Tuning a nanobody against a fungal protein

How can one binder suit a surface that mixes oily side chains, charged groups and exposed backbone? Nonpolar atoms gain from being covered, while polar ones need new partners when they lose their water. That is the problem posed by this site, which spans helices, strands and a loop on a ribosomal protein/NADH dehydrogenase domain-containing protein from Fungi incertae sedis.

Target sequence: MSWKSLLSKNIKELRIQLSPAQTSAPGSNGIRDFILSNYKSIKAANPHLPVLIREAPGTEARAIARYAFGAERIISLENLTAAQVETQFKLLAETKPSSSEL

The starting binder is a nanobody of 119 residues: QLQLVESGGGLVQPGGSLRLSCEASGFRVRDNVVYWYRQAPGKQRELVAFITGGGFKAYADSVKGRFTISRDNAKNTVYLQMNSLRPEDTAIYYCAKDDIVGDRLIEYWGKGTPVTVSS

Backbone model:
């Protein structure tokens, strides 16, 4: 499925936040597994989309999509499995920003 | 010109350690994603670890807890510290970097450095 190429249709920058592996924060395990498996293919499908990954102790796992004019959408990834994380990114890629978000 | 040169491979006994180096030229490791792959005889090349420009590190399950990726921005070098080595870690180890040329993702690879773990 090529849902990955839809990410850059509207999204100008994708930021992913999670807890570091060494902090025993299992709520980030799913997004960490997703990144390992999918980072390269997402970059290949969206060569010009910045995908920024930031670890901070105590942060809940989340993704932030930035659209035109500074609009943002935030999705929670905390405690999701890698498969559930994939579903969330697919929804993010397939859902257009609303006019209130632009 | 983009170049990646691996070094530090060798012959080591099970349980031993090696530190691989990937010296980069033509780009800055602090601004790029650098990957370590390995390829065992008769097997497909597999991702071992990567480090992003922001410092995020990812590891394959088969090496998690034993291998550590790091970098030295001043030397423009990425390292793979391999501890508790096992015979199944025997492979040629490659570092790699992606670049964007127009609308295409182009991969750059080093020549590889062989690692043999055997008694």
């Amino acid at each position: 499925m090529s849902w990955k190429s839809l990410l850059s249709k509207n999204i100008k920058e994708l930021r992913i936040q999670l807890s570091p592996a060494q902090t025993s924060a299992p709520g980030s395990n799913g997004i960490r597994d997703f990144i390992l498996s999918n980072y390269k293919s997402i970059k290949a499908a969206n060569p010009h989309l910045p995908v920024l990954i930031r670890e901070a102790p105590g942060t809940e796992a989340r993704a932030i999509a930035r659209y035109a004019f500074g609009a943002e959408r935030i999705i929670s990834l905390e405690n999701l499995t890698a498969a559930q994380v994939e579903t969330q990114f697919k929804l993010l890629a397939e859902t257009k920003p609303s006019s209130s978000e632009l | 010109q983009l170049q990646l040169v691996e070094s530090g491979g060798g012959l080591v006994q099970p349980g031993g350690s090696l530190r691989l180096s990937c010296e980069a030229s033509g780009f800055r490791v602090r601004d790029n994603v650098v990957y370590w792959y390995r390829q065992a005889p008769g097997k497909q090349r597999e991702l071992v670890a990567f480090i992003t420009g922001g410092g995020f590190k990812a590891y394959a399950d088969s090496v998690k807890g034993r291998f550590t990726i790091s970098r030295d921005n001043a030397k423009n070098t990425v390292y793979l510290q391999m501890n508790s080595l096992r015979p199944e870690d025997t492979a040629i180890y490659y570092c790699a970097k992606d670049d964007i040329v127009g609308d295409r993702l182009i991969e750059y690879w080093g020549k590889g450095t062989p690692v043999t773990v055997s008694s």

Numbering runs sequentially along each chain and follows no antibody scheme. Each mutant is made from the best design so far and compared with it. All structures and shifts in binding described here are computed predictions, not experimental observations.

Q: The binder's D31, in CDR1, has no lasting contact with the target. What does D31S do?

A: Predicted binding is about the same, and the starting design stays. Serine finds no steady partner either, so this charge probably matters little.

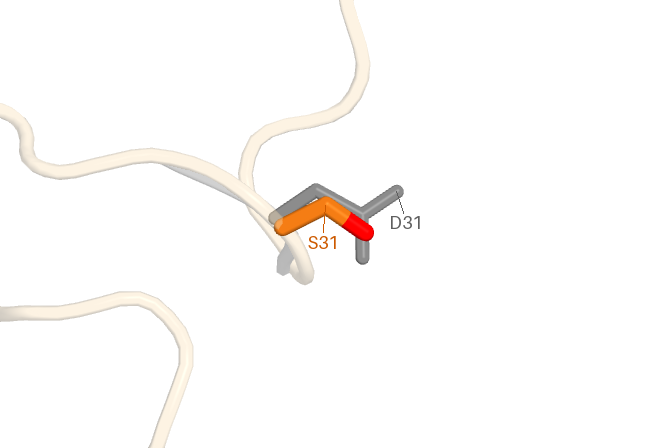
D31S, with the old side chain gray and the new one orange; target residues, otherwise blue, are too distant to be drawn. In every panel, a dashed line is a polar contact in that particular model; the description keeps to bonds found in a majority of the models.

Q: In CDR3, L105 rests against target A44. How does L105T fare?

A: It ranks better and becomes the best design so far. Threonine keeps the A44 contact. Elsewhere, binder T52 now meets target Y39, while framework Y37 loses its hydrogen bond to target K40. The shorter side chain may let the nanobody settle differently.

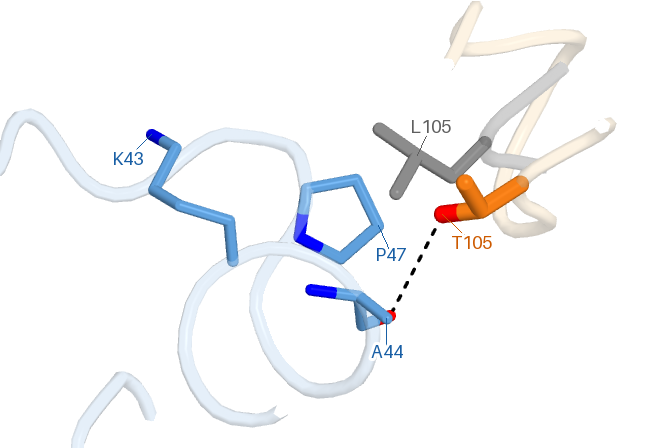
L105T beside target K43, A44 and P47.

Q: CDR2's A58 grazes target L36, and CDR3's I100 lies against target P47. What follows from A58F/I100N?

A: Predicted binding is far weaker, with no reliable bound structure. The added ring may crowd the helix, or asparagine may cover proline poorly, but the pair cannot separate these effects.

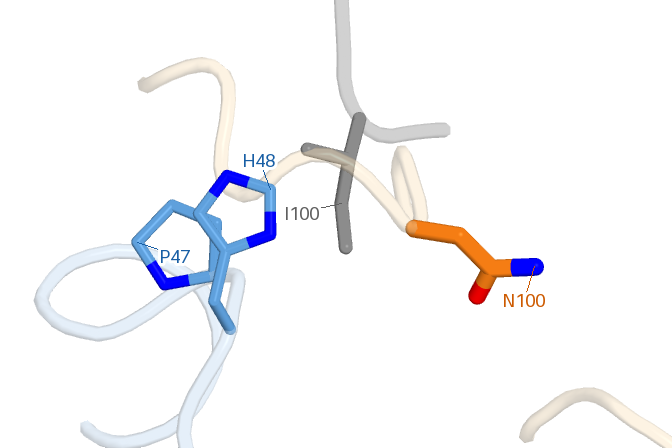
I100N laid onto the earlier design's pose, near target P47 and H48.

Q: Binder T52 touches target Y39, and binder I100 touches target P47. What if both become charged, in T52D/I100R?

A: The mutant ranks far worse, and its position on the target is uncertain. Burying a charge against either ring could be costly, though neither change is tested alone.

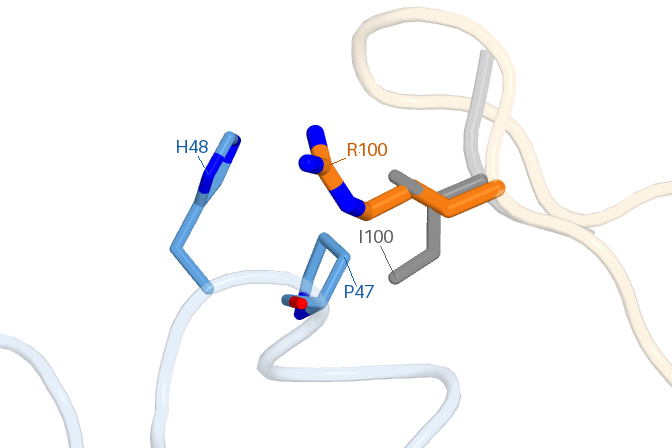
I100R with target P47 and H48.

Q: What about A58N alone, replacing the alanine that lightly brushes target L36?

A: It is expected to hurt greatly, and no dependable complex emerges. Both mutants that enlarge A58 fare badly, which suggests there is little room here.

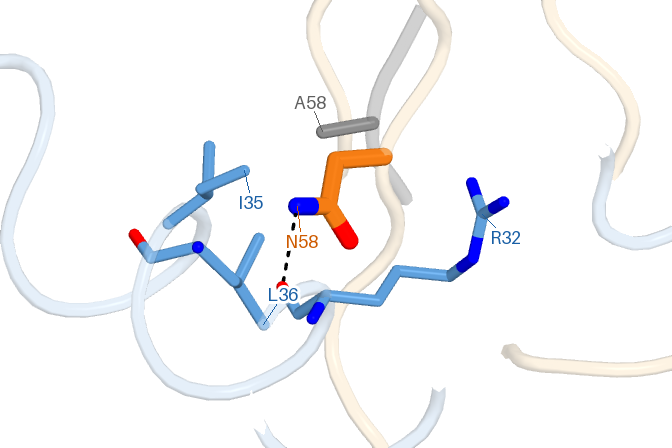
A58N near target R32, I35 and L36.

Q: F56, in CDR2, nestles among target L18, I35, I53 and E55. What is the effect of F56L?

A: It is predicted to weaken binding sharply, leaving no trustworthy placement. Leucine is still hydrophobic, but probably cannot cover this mostly nonpolar patch as a broad ring does.

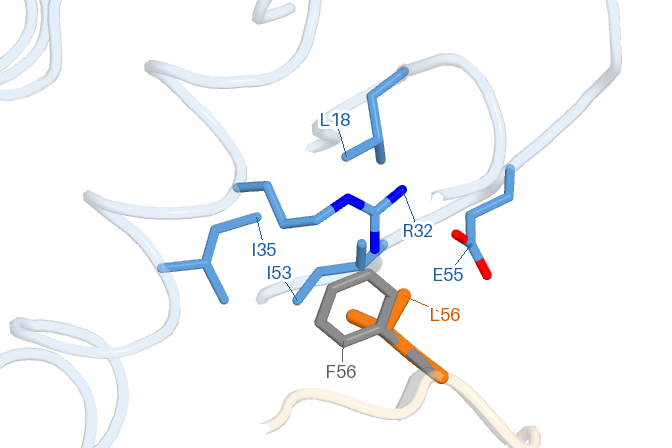
F56L laid onto the earlier design's pose, among target L18, R32, I35, I53 and E55.

Q: F56I offers the same patch a side chain that branches nearer the backbone. How does it compare with phenylalanine?

A: It ranks far worse, also without a clear binding position. Together, these two substitutions suggest that the ring's size and flatness matter beyond simple oiliness.

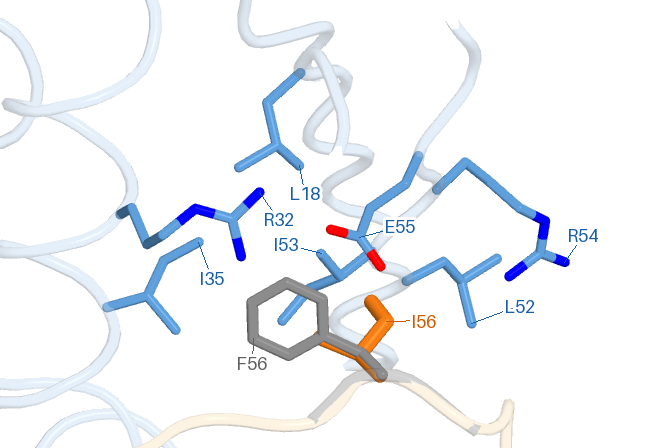
F56I laid onto the earlier design's pose, with target residues including L18, I35, I53 and E55.

Q: In CDR3, D98 forms a salt bridge with target K40, and the G102 backbone hydrogen-bonds to target H48. What does D98E/G102L do?

A: Predicted binding is much weaker, and the contacts cannot be read reliably. The longer acid might misplace its charge, or leucine might prevent a loop shape that glycine allows.

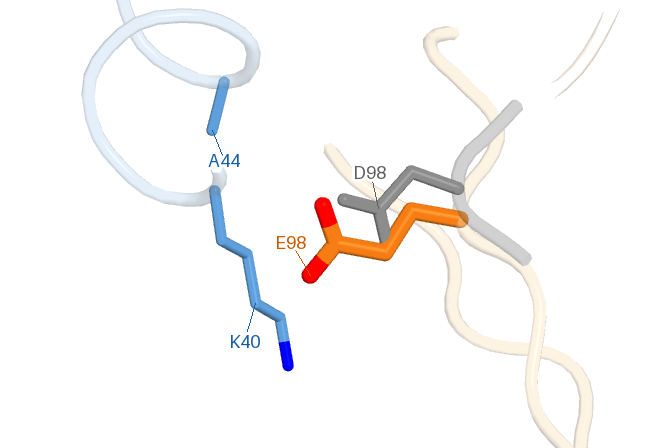
D98E beside target K40 and A44.

Q: E107, also in CDR3, makes another salt bridge to target K40. What happens with E107R?

A: The change is expected to hurt badly, and no convincing complex forms. A likely cause is that arginine turns attraction to the lysine into repulsion.

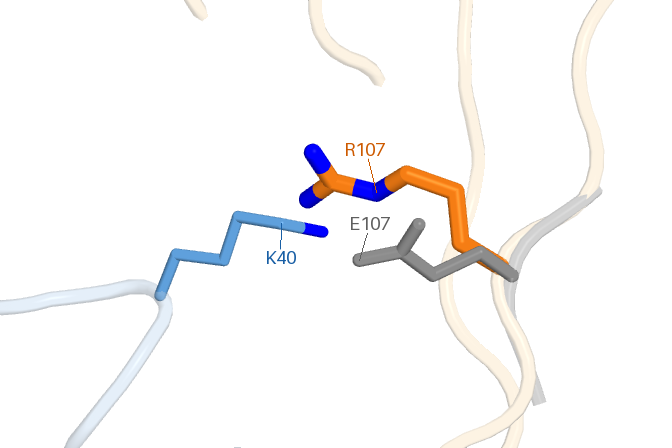
E107R laid onto the earlier design's pose, next to target K40.

Q: D98Y puts an aromatic ring in place of an acid paired with target K40. How does it rank?

A: Far worse, with no well-defined placement. Tyrosine cannot make the salt bridge, and its bulk may add to the cost.

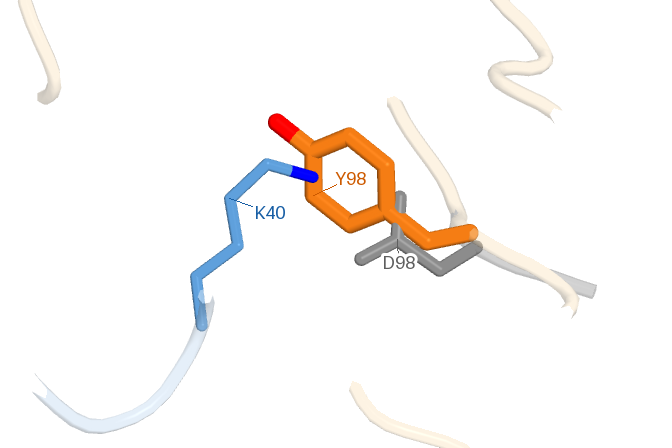
D98Y laid onto the earlier design's pose, next to target K40.

Q: CDR3's D99 has no steady target partner, while T105 sits against target A44. What comes of D99E/T105L?

A: Predicted binding is weaker. Leucine touches target K43 and A44, binder Y37 regains its hydrogen bond to target K40, and binder T52 leaves target Y39. This reverses the earlier rearrangement, pointing to leucine as the cause, although D99E may contribute.

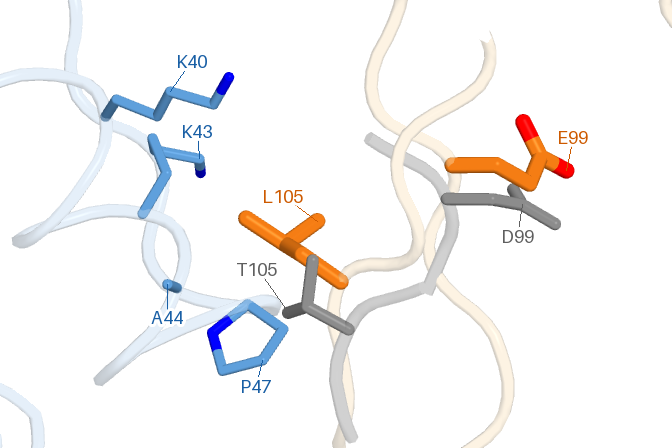
T105L and D99E with target K40, K43, A44 and P47.

Q: Binder T52 meets target Y39, and binder T105 meets target A44. What if both become more hydrophobic, in T52I/T105L?

A: The mutant ranks worse, so both threonines stay. I52 reaches target I53 as well as Y39, L105 keeps the A44 contact, and binder Y37 again hydrogen-bonds to target K40. The added contacts do not explain the decline, though it fits the earlier preference for T105.

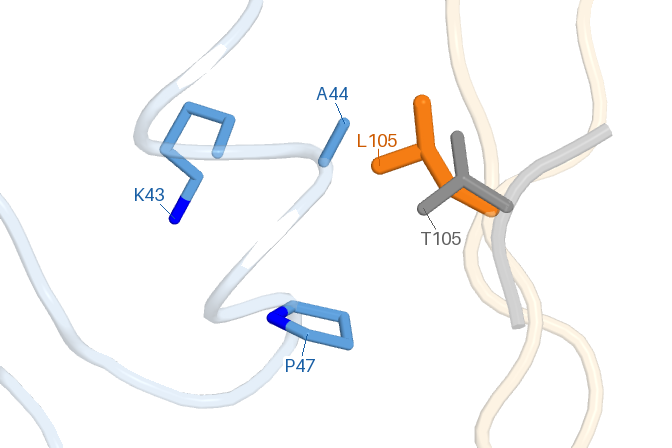
T105L beside target K43, A44 and P47.

Q: Y35, in CDR1, lies against target K40. What happens when Y35D offers that lysine an acid?

A: Binding is predicted to be far weaker, and the bound arrangement is unclear. Any attraction apparently fails to replace the ring's packing against the lysine.

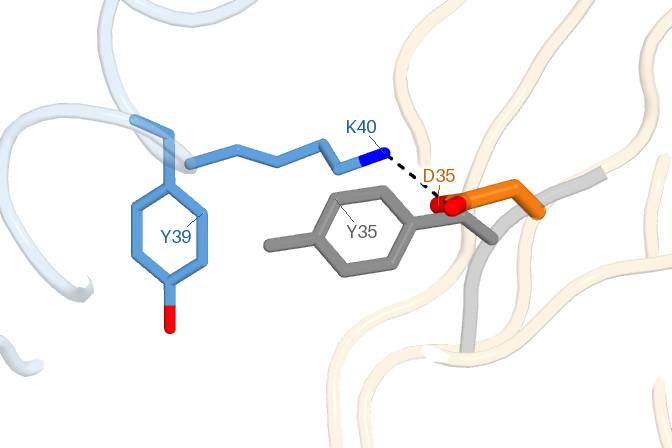
Y35D near target Y39 and K40.

Q: And Y35T, which puts a small, neutral side chain at that contact with target K40?

A: It too ranks far worse, with no reliable placement. The trouble with aspartate is therefore probably more than charge, since both changes remove the tyrosine's ring and its distant hydroxyl.

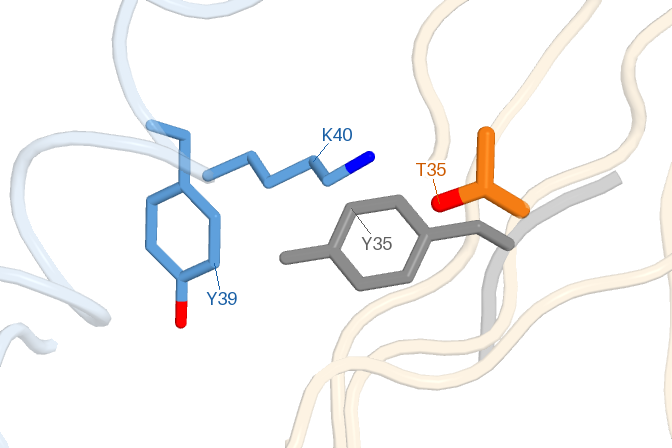
Y35T near target Y39 and K40.

Q: T105D places an acid where threonine contacts target A44. Which way does the prediction move?

A: Toward much weaker binding, without a credible complex. A carboxylate may be poorly accommodated beside the alanine's methyl group and backbone carbonyl.

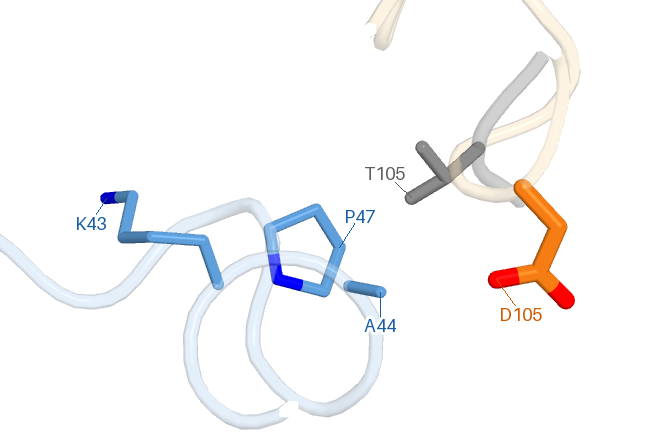
T105D beside target K43, A44 and P47.

Q: CDR1's V33 presses on target Y39. What does the similarly shaped threonine do, in V33T?

A: It is predicted to strengthen binding, and joins L105T in the best design so far. T33 keeps the packing and adds a hydrogen bond to Y39, while binder F50 loses contact with target L36. The gain plausibly comes from adding a polar partner without altering the shape.

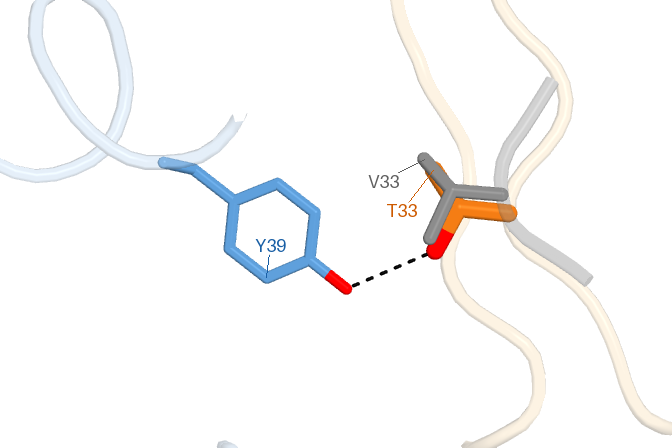
V33T with target Y39.

Q: Binder Y35 now lies against target Y39 and K40, while binder T105 only skims target K43, A44 and P47. How does Y35F/T105S fare?

A: It ranks far worse. F35 keeps both neighbours, and S105 just brushes A44. Such small contact differences hardly explain so large a loss. The missing tyrosine hydroxyl, the missing threonine methyl or both could matter.

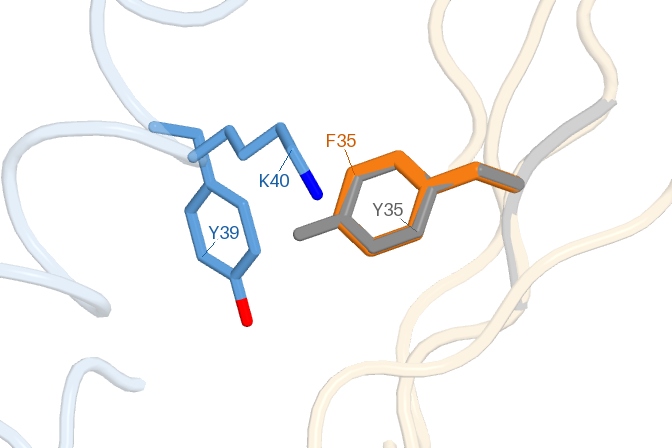
Y35F near target Y39 and K40.

Q: In CDR2, G54 has no persistent target contact, and K57 grazes target R32. What does G54E/K57R bring?

A: Predicted binding is stronger, and both changes are carried forward. E54 lies along target L52, I53 and R54 and hydrogen-bonds to the I53 backbone, while R57 still only grazes R32. The new strand contacts make E54 the likelier contributor, but no mutant isolates it.

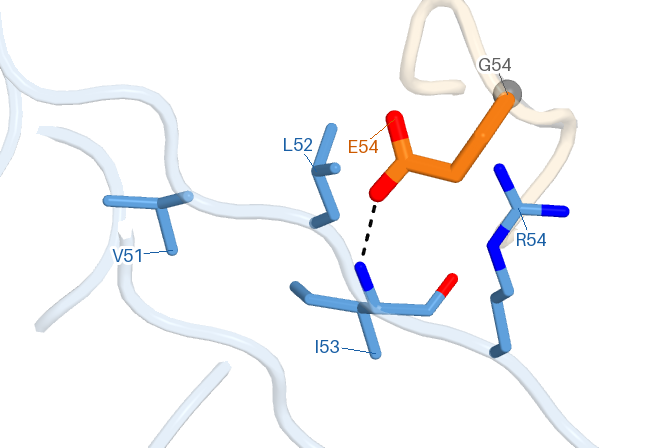
G54E alongside target V51, L52, I53 and R54.

Q: Y59, in CDR2, makes only glancing contact with target L36. What is the effect of Y59I?

A: The ranking is essentially unchanged, so tyrosine stays. Isoleucine touches L36 just as lightly, suggesting a peripheral position.

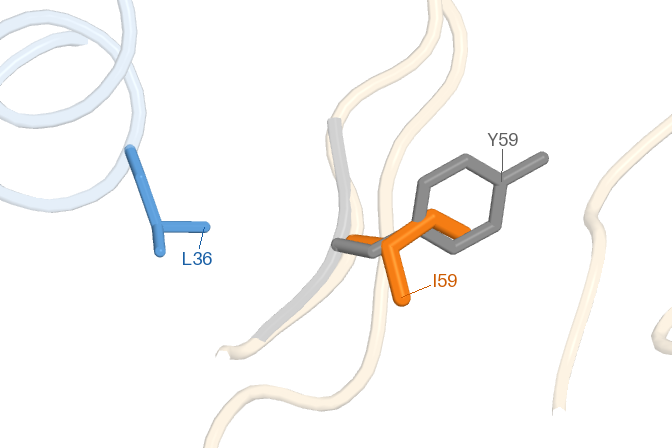
Y59I near target L36.

The best design overall carries V33T/G54E/K57R/L105T. It ranks far better than the start and has a confidently predicted interface.

Its sequence is: QLQLVESGGGLVQPGGSLRLSCEASGFRVRDNTVYWYRQAPGKQRELVAFITGEGFRAYADSVKGRFTISRDNAKNTVYLQMNSLRPEDTAIYYCAKDDIVGDRTIEYWGKGTPVTVSS

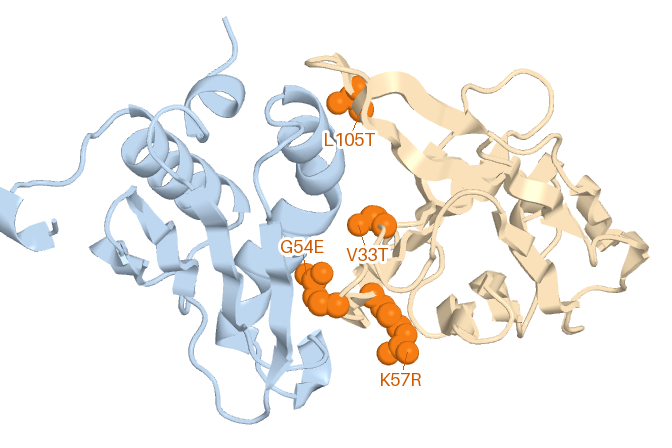
The whole final complex, with the target pale blue, the binder pale orange and side chains that differ from the start as orange spheres.

What does this target want from a binder? The predictions favor a broad ring at binder position 56, covering target L18, I35 and I53. Around target K40 they favor the binder's two acids, D98 and E107, with Y35 and Y37 providing packing. Target Y39 is surrounded by binder T33, Y35, F50 and T52, and threonine is preferred to valine at 33, where it adds a hydrogen bond.

Exposed target backbone offers further partners. In the final model, binder T105 hydrogen-bonds to the backbone of target A44, and binder E54, introduced together with R57, to that of target I53. Binder I100 and G102 meet the target loop at P47 and H48, and a nonpolar side chain and a glycine seem worth keeping there, although the evidence comes only from paired changes.

The predictions argue against swapping the rings at binder positions 35 and 56 for smaller side chains, removing either acid near target K40, enlarging binder A58, or putting leucine or aspartate at 105. Binder positions 31 and 59 tolerate the changes tried, with no predicted gain.